# Fitting an antibody Fv to the YjdM C-terminal domain

The surface this antibody covered on the target, a YjdM C-terminal domain-containing protein, consisted of short strands and their flanking loops, where charged side chains lay among small hydrophobic patches and exposed backbone.

Target sequence: MSDDIVRDSNGAALADGDSVTVIKDLKVKGTSETIKRGTLVKGIRLTGKPGEVECNTRQVKGLVLKTEFLKKA

Starting Fv: VH: EVQLVQSGAEVKKPGSSVKVSCKASGGTFLGYAYSWVRQAPGQGLEWMGVIYAQTGSTNYAQKFQGRVTITADESTSTAYMELSSLRSEDTAVYYCARRQFFERAFDSWGQGTLVTVSS VL: NFMLTQPHSVSESPGKTVTISCTRSSGSVIKNFFQWYQQRPGSAPTTVIYENNKRPSGVPDRFSGSIDSSSNSASLTISGLKTEDEADYYCQSYRSSTYPLVFGGGTKLTVL

Folding the sequences together gives this model.
Amino acid sequence: MSDDIVRDSNGAALADGDSVTVIKDLKVKGTSETIKRGTLVKGIRLTGKPGEVECNTRQVKGLVLKTEFLKKA
Amino acid sequence: EVQLVQSGAEVKKPGSSVKVSCKASGGTFLGYAYSWVRQAPGQGLEWMGVIYAQTGSTNYAQKFQGRVTITADESTSTAYMELSSLRSEDTAVYYCARRQFFERAFDSWGQGTLVTVSS
Amino acid sequence: NFMLTQPHSVSESPGKTVTISCTRSSGSVIKNFFQWYQQRPGSAPTTVIYENNKRPSGVPDRFSGSIDSSSNSASLTISGLKTEDEADYYCQSYRSSTYPLVFGGGTKLTVL
Repeated sequence: MSDDIVRDSNGAALADGDSVTVIKDLKVKGTSETIKRGTLVKGIRLTGKPGEVECNTRQVKGLVLKTEFLKKA
Repeated sequence: EVQLVQSGAEVKKPGSSVKVSCKASGGTFLGYAYSWVRQAPGQGLEWMGVIYAQTGSTNYAQKFQGRVTITADESTSTAYMELSSLRSEDTAVYYCARRQFFERAFDSWGQGTLVTVSS
Repeated sequence: NFMLTQPHSVSESPGKTVTISCTRSSGSVIKNFFQWYQQRPGSAPTTVIYENNKRPSGVPDRFSGSIDSSSNSASLTISGLKTEDEADYYCQSYRSSTYPLVFGGGTKLTVL
């Protein structure tokens, strides 16, 4: 629904194409990769469900991150 | 090549439940979102819901909310769809389809599972 | 909530071009991406167009997709029609950014 506002860890609204930073180390399940605190993630995509976004990072192509661990850049 | 292999056809009575499986071979199971799409005889495609294998997060079509449960089992690389309180209108072929996270194209579809609900 | 309306059937001769429309009933067609699926009888669907106008690997370039905001519709165009193109075609879009999915009612393409 268009009324589902996706918010970062601080309550800031997120939209398709936004950039965010990761606020803690995040282990990527099923890989050996860890997304380090402070990593900038560009070009996020909303999933239609509050609390998560899809993105690419340099380390992992195709990733889902919980917005409670993100801060709008 | 990635293949999605679904469980076999089922005949069910009204009021019962069905659980259809979708086993992924090839590729990394956790890198995908798995959708379930059904098609009643002679009718079009209808999206039921999705699971993000990596997180277990689900999103269900409003029509099926409360009757559908989609799960994933990493150890067997299998996604499941369970539909409860079956009615004759639930007679359909049930497909699983998957996409990588961030991508929009489904890159594979299962062969379909016919579920017939009859009294 | 919006619907996606497709013609029930279309037909055209081999070698010709056909366009299948997909009209969004409310809200702008440009707000959400469109995909197109081909389904031959007895088979699962396959993706022929994603993100409005992109082709997956292996889909011939005679398949193309477009968006027309004036008619509020997406279109699948198939040029150089072949008999193997005879199938049902579904458009698909989204109510939000990524989910839920919304399918059109489907169009039966007959190649005469």

All structures and outcomes here were computed rather than measured, so read every effect on binding as a prediction. HC and LC mark the binder's heavy and light chains, numbered sequentially along each. Every candidate was compared with the reference, meaning the best design up to that point.

## The loops around target R45 and L46

Think of the first candidate, HC S57H with LC S97K, as a large downgrade to predicted binding. HC S57 had hydrogen-bonded to target K49 and E52, and LC S97 to target D16 and the L46 backbone. With both serines enlarged, the antibody could not be placed reliably, leaving no new contacts to inspect and no way to divide the blame.

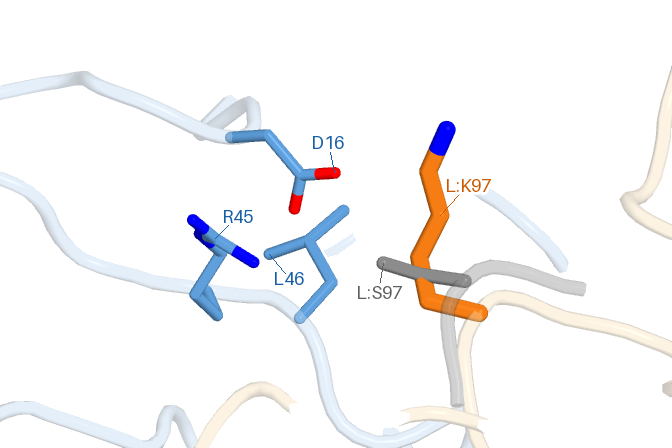
LC S97K near target D16, R45 and L46, with the old side chain gray, the new one orange and target residues blue. These views use one predicted model apiece and draw its polar contacts as dashes; the text follows the consensus of the predictions, so the two can differ.

When HC F102G/R104Y went into the binder, predicted affinity fell sharply. In CDR-H3, HC F102 had rested against target R45, E54, C55 and N56 while its backbone hydrogen-bonded to R45 and E54. HC R104 had leaned on target R45 despite their shared charge. No dependable complex emerged. Glycine removes the ring and loosens the backbone, which may have outweighed any relief from repulsion.

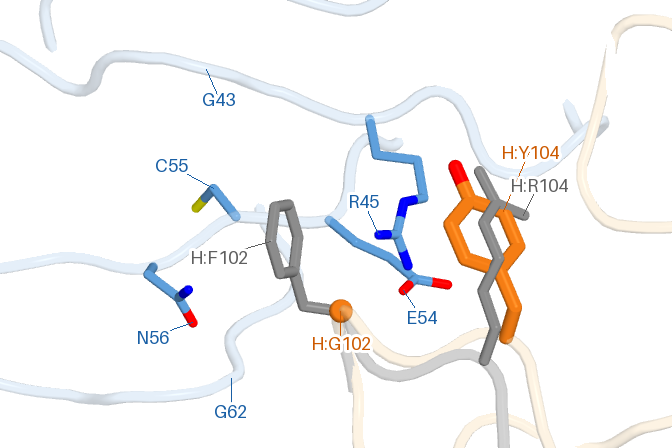
HC F102G/R104Y laid onto the earlier design's pose, beside target R45, E54, C55 and N56.

With LC S97R alone, the reference was outperformed as a predicted binder. This CDR-L3 position traded serine's hydrogen bonds for a salt bridge to target D16, and its packing spread from target L46 to T47 and G48. Arginine probably suited the site because it could lie along the loop while reaching the acid. Lysine had been tried only alongside another edit, so the two were not directly comparable. LC S97R was carried forward.

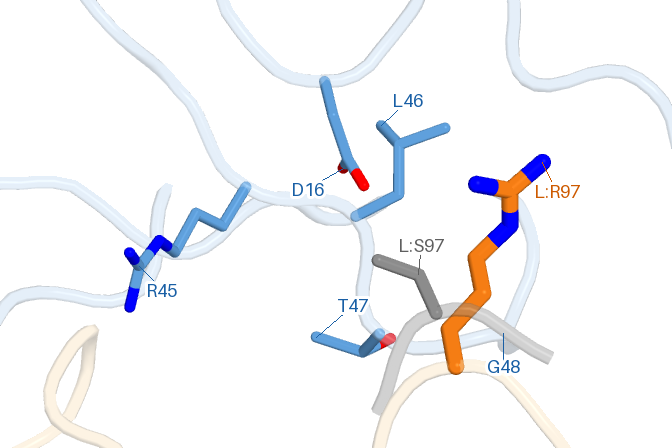
LC S97R beside target D16, L46, T47 and G48.

## The rim and the CDR-H3 tip

Pairing HC G31Y with LC S96Y severely compromised modeled affinity. HC G31, in CDR-H1, had only grazed target G62, and LC S96 had lacked a steady partner. The new HC tyrosine settled against target V60 and the LC one against target D3. Those added contacts did not explain the loss, and the pair was dropped.

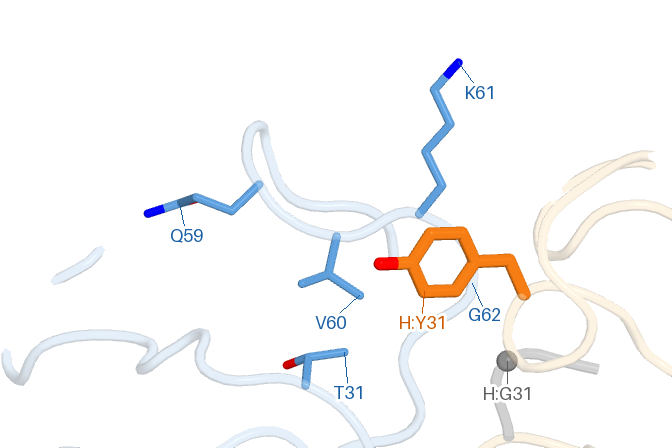
HC G31Y near target T31, V60, K61 and G62.

Think of HC F102G with LC T98L as a major step down in expected binding. The HC edit removed the ring from target R45, C55 and N56. LC T98 had touched target T47 and hydrogen-bonded to the L46 backbone, a bond leucine's side chain cannot make. The resulting placement was too uncertain to read, and either loss could have contributed.

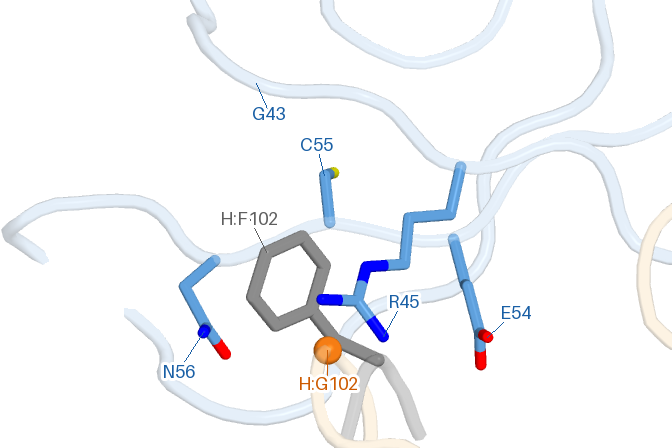
HC F102G beside target R45, E54, C55 and N56.

When HC F102N went in by itself, computed affinity fell steeply, again without a trustworthy binding mode. This isolated the position. Asparagine could in principle have kept phenylalanine's backbone hydrogen bonds to target R45 and E54, so I inferred that the ring's broad packing helped hold that backbone in place.

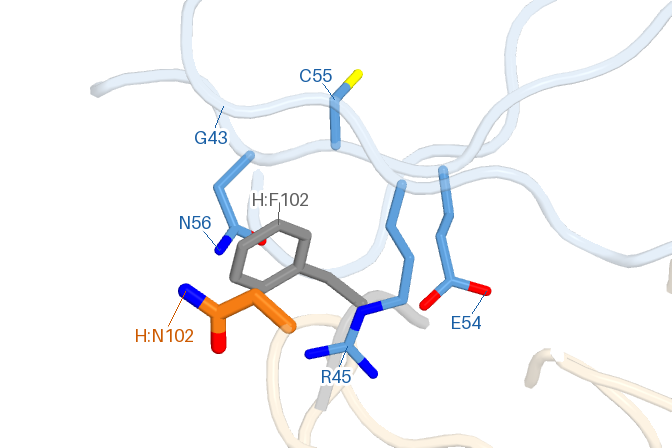
HC F102N beside target R45, E54, C55 and N56.

## Along target V60 to V64

With HC G31Y/F101L, the candidate was predicted to outperform the reference. Where glycine had offered almost nothing, HC Y31 covered target V60, K61 and G62. HC L101 kept phenylalanine's contacts with target E54 and G62 but released L63 and V64. Nearby, HC Q54 gained contact with target L63 and a hydrogen bond to the G62 backbone, while HC Y52 let go of target E54 and V64.

The smaller leucine may have made room for the tyrosine, which would fit the poor showing of HC G31Y earlier, although LC S96Y could also have caused that. Both edits were carried forward, with neither earning sole credit.

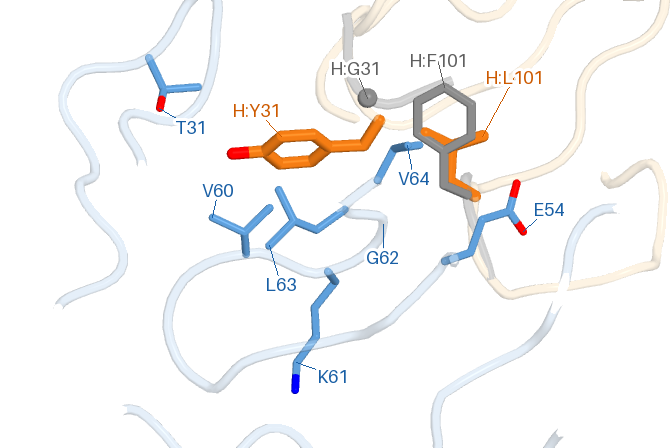
HC G31Y/F101L with target E54 and the stretch from V60 to V64.

The HC Y31S/R104Q edits compromised predicted affinity. Serine merely brushed target K61 and G62, giving up the tyrosine's coverage. In the current reference, HC R104 formed a salt bridge with target E54 and a hydrogen bond to the L46 backbone, whereas glutamine only skimmed target R45. Removing an awkward-looking like-charge pair thus also removed favorable contacts, though the two edits' costs could not be separated.

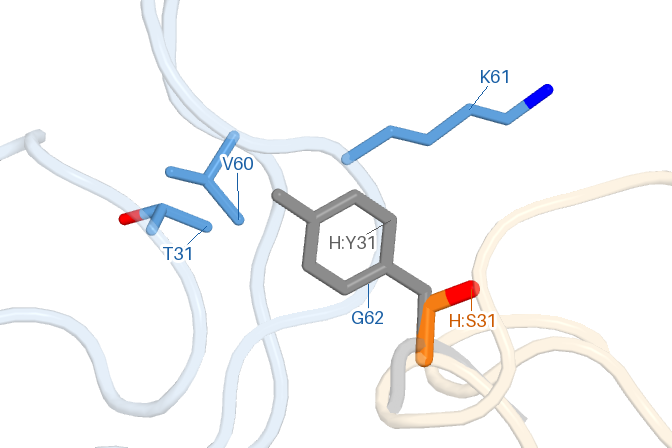
HC Y31S near target T31, V60, K61 and G62.

Think of HC T55Q, in CDR-H2, as a large downgrade to modeled binding. Glutamine kept threonine's contact with target V64 and added a hydrogen bond to its backbone. However, HC Q54 lost its bond to target G62 and HC S57 its bond to target K49, while other contacts formed. The longer side chain may have shifted the loop, but that mixed exchange did not clearly explain so large a drop.

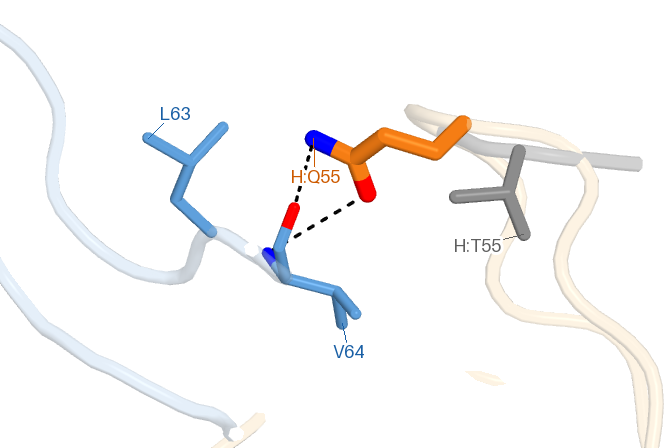
HC T55Q beside target L63 and V64.

## CDR-L3 and the heavy-chain contacts across the strands

When LC S96Q/T98Y went into the binder, predicted affinity roughly held. LC position 96 stayed at the fringe of target G48. LC Y98 gave up threonine's hydrogen bond to the target T47 backbone but still touched that residue and reached E54. Target E54 also regained HC Y52 while losing its salt bridge to HC R104. The trades apparently balanced, and the reference stayed.

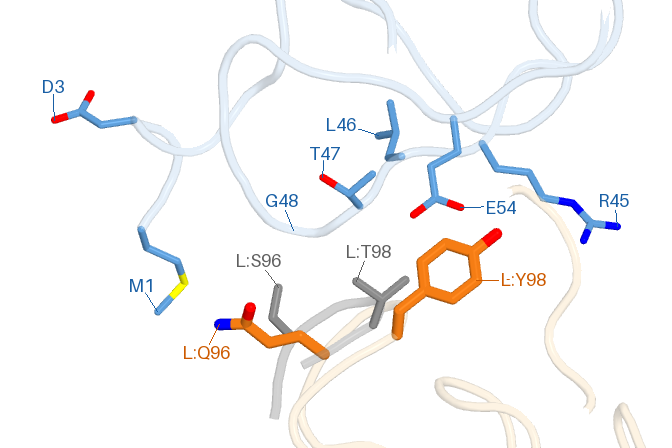
LC S96Q/T98Y near target D3, T47, G48 and E54.

Against HC Q54I/F102G, the reference remained by far the better predicted binder. HC Q54 had hydrogen-bonded to the backbone of target G62 and V64, which isoleucine's side chain cannot do, and glycine again stripped the ring from target R45, C55 and N56. No reliable arrangement was found, as with every earlier removal of that ring.

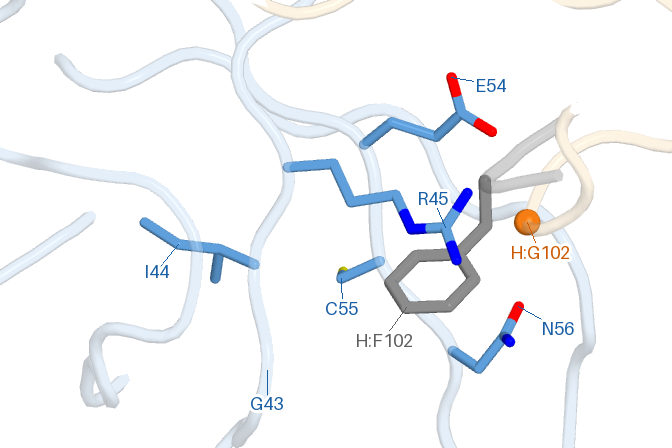
HC F102G among target G43, R45, E54, C55 and N56.

The HC Q54I/L101I edits lowered computed affinity. HC I101 touched target E54 and G62 just as leucine had. HC I54 instead left the target's G62 to V64 stretch for K29, contacting it and hydrogen-bonding through its own backbone. Losing glutamine's bonds to the strand seemed the likelier cause, although a cost from branching at HC 101 remained possible.

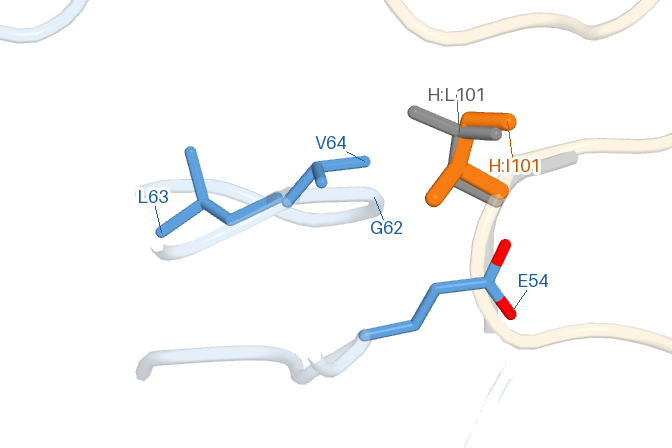
HC L101I beside target E54, G62, L63 and V64.

Think of LC S96I as about neutral for predicted binding. Serine had hardly reached target G48, and isoleucine made only glancing contact with target D3, T47 and G48. The position probably lay too far out to bury the extra hydrophobic surface, and the edit was not kept.

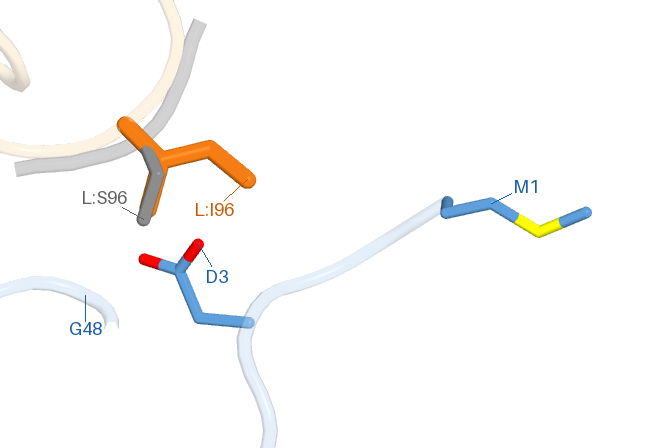
LC S96I near target M1, D3 and G48.

## The target loops at K29, G43 and K49

When HC L30N/F102Y went in, predicted affinity rose. HC N30 replaced leucine's packing against target K29 with a hydrogen bond to that residue's backbone. HC Y102 preserved phenylalanine's ring contacts and backbone bonds, added packing against target G43 and E54, and hydrogen-bonded to the G43 backbone. Both edits plausibly helped by satisfying exposed backbone groups, but neither was tested alone. The pair was carried forward.

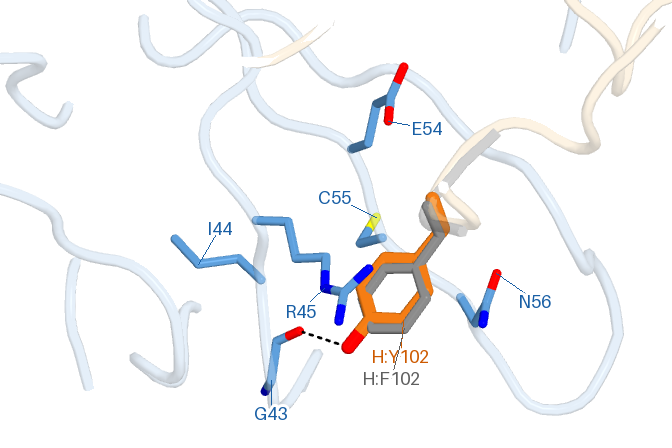
HC F102Y among target G43, R45, E54, C55 and N56.

With HC Y52R/T55V, the reference was roughly matched as a modeled binder. HC Y52 had lain against target K49, whereas arginine contacted target T47 and V64 and formed a salt bridge with target E52. Valine, close to threonine in shape, kept the contact with target V64. Losses elsewhere, including packing against target K61, may have offset the new charge pair, and the reference stayed.

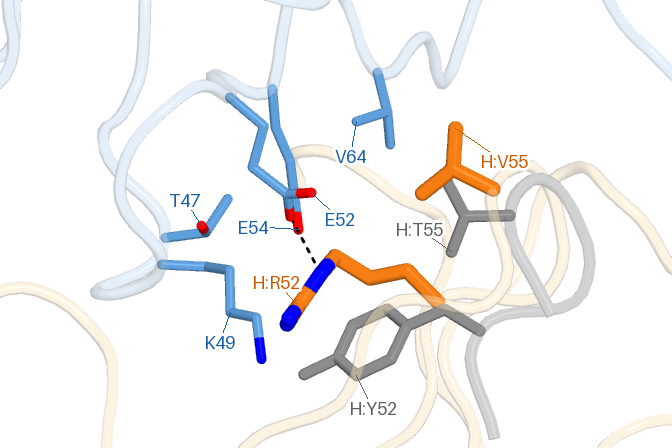
HC Y52R/T55V with target T47, K49, E52, E54 and V64.

## The whole interface

The best design combined HC L30N/G31Y/F101L/F102Y with LC S97R. It was predicted to bind far better than the start, with a confidently modeled interface.

Final Fv: VH: EVQLVQSGAEVKKPGSSVKVSCKASGGTFNYYAYSWVRQAPGQGLEWMGVIYAQTGSTNYAQKFQGRVTITADESTSTAYMELSSLRSEDTAVYYCARRQLYERAFDSWGQGTLVTVSS VL: NFMLTQPHSVSESPGKTVTISCTRSSGSVIKNFFQWYQQRPGSAPTTVIYENNKRPSGVPDRFSGSIDSSSNSASLTISGLKTEDEADYYCQSYRSRTYPLVFGGGTKLTVL

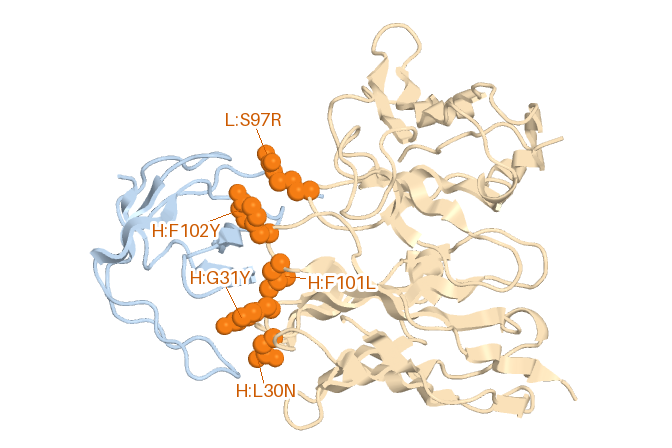
The final complex, with the target pale blue, the binder pale orange and side chains that differ from the start as orange spheres.

Above all, the predictions favored an aromatic ring at HC 102, lying across target R45 and E54 to N56, with tyrosine also reaching the G43 backbone. They favored arginine at LC 97, opposite target D16. As pairs, they supported tyrosine at HC 31 with leucine at HC 101, and asparagine at HC 30 with tyrosine at HC 102. Less directly, they argued for keeping HC Q54 to bond with the target's strand backbone and HC R104 to pair with target E54.

The changes to avoid were glycine or asparagine at HC 102 and glutamine at HC 55, where compact threonine or valine fitted. HC S57H with LC S97K, and HC G31Y with LC S96Y, were also disfavored, and no candidate that enlarged LC 96 improved predicted binding.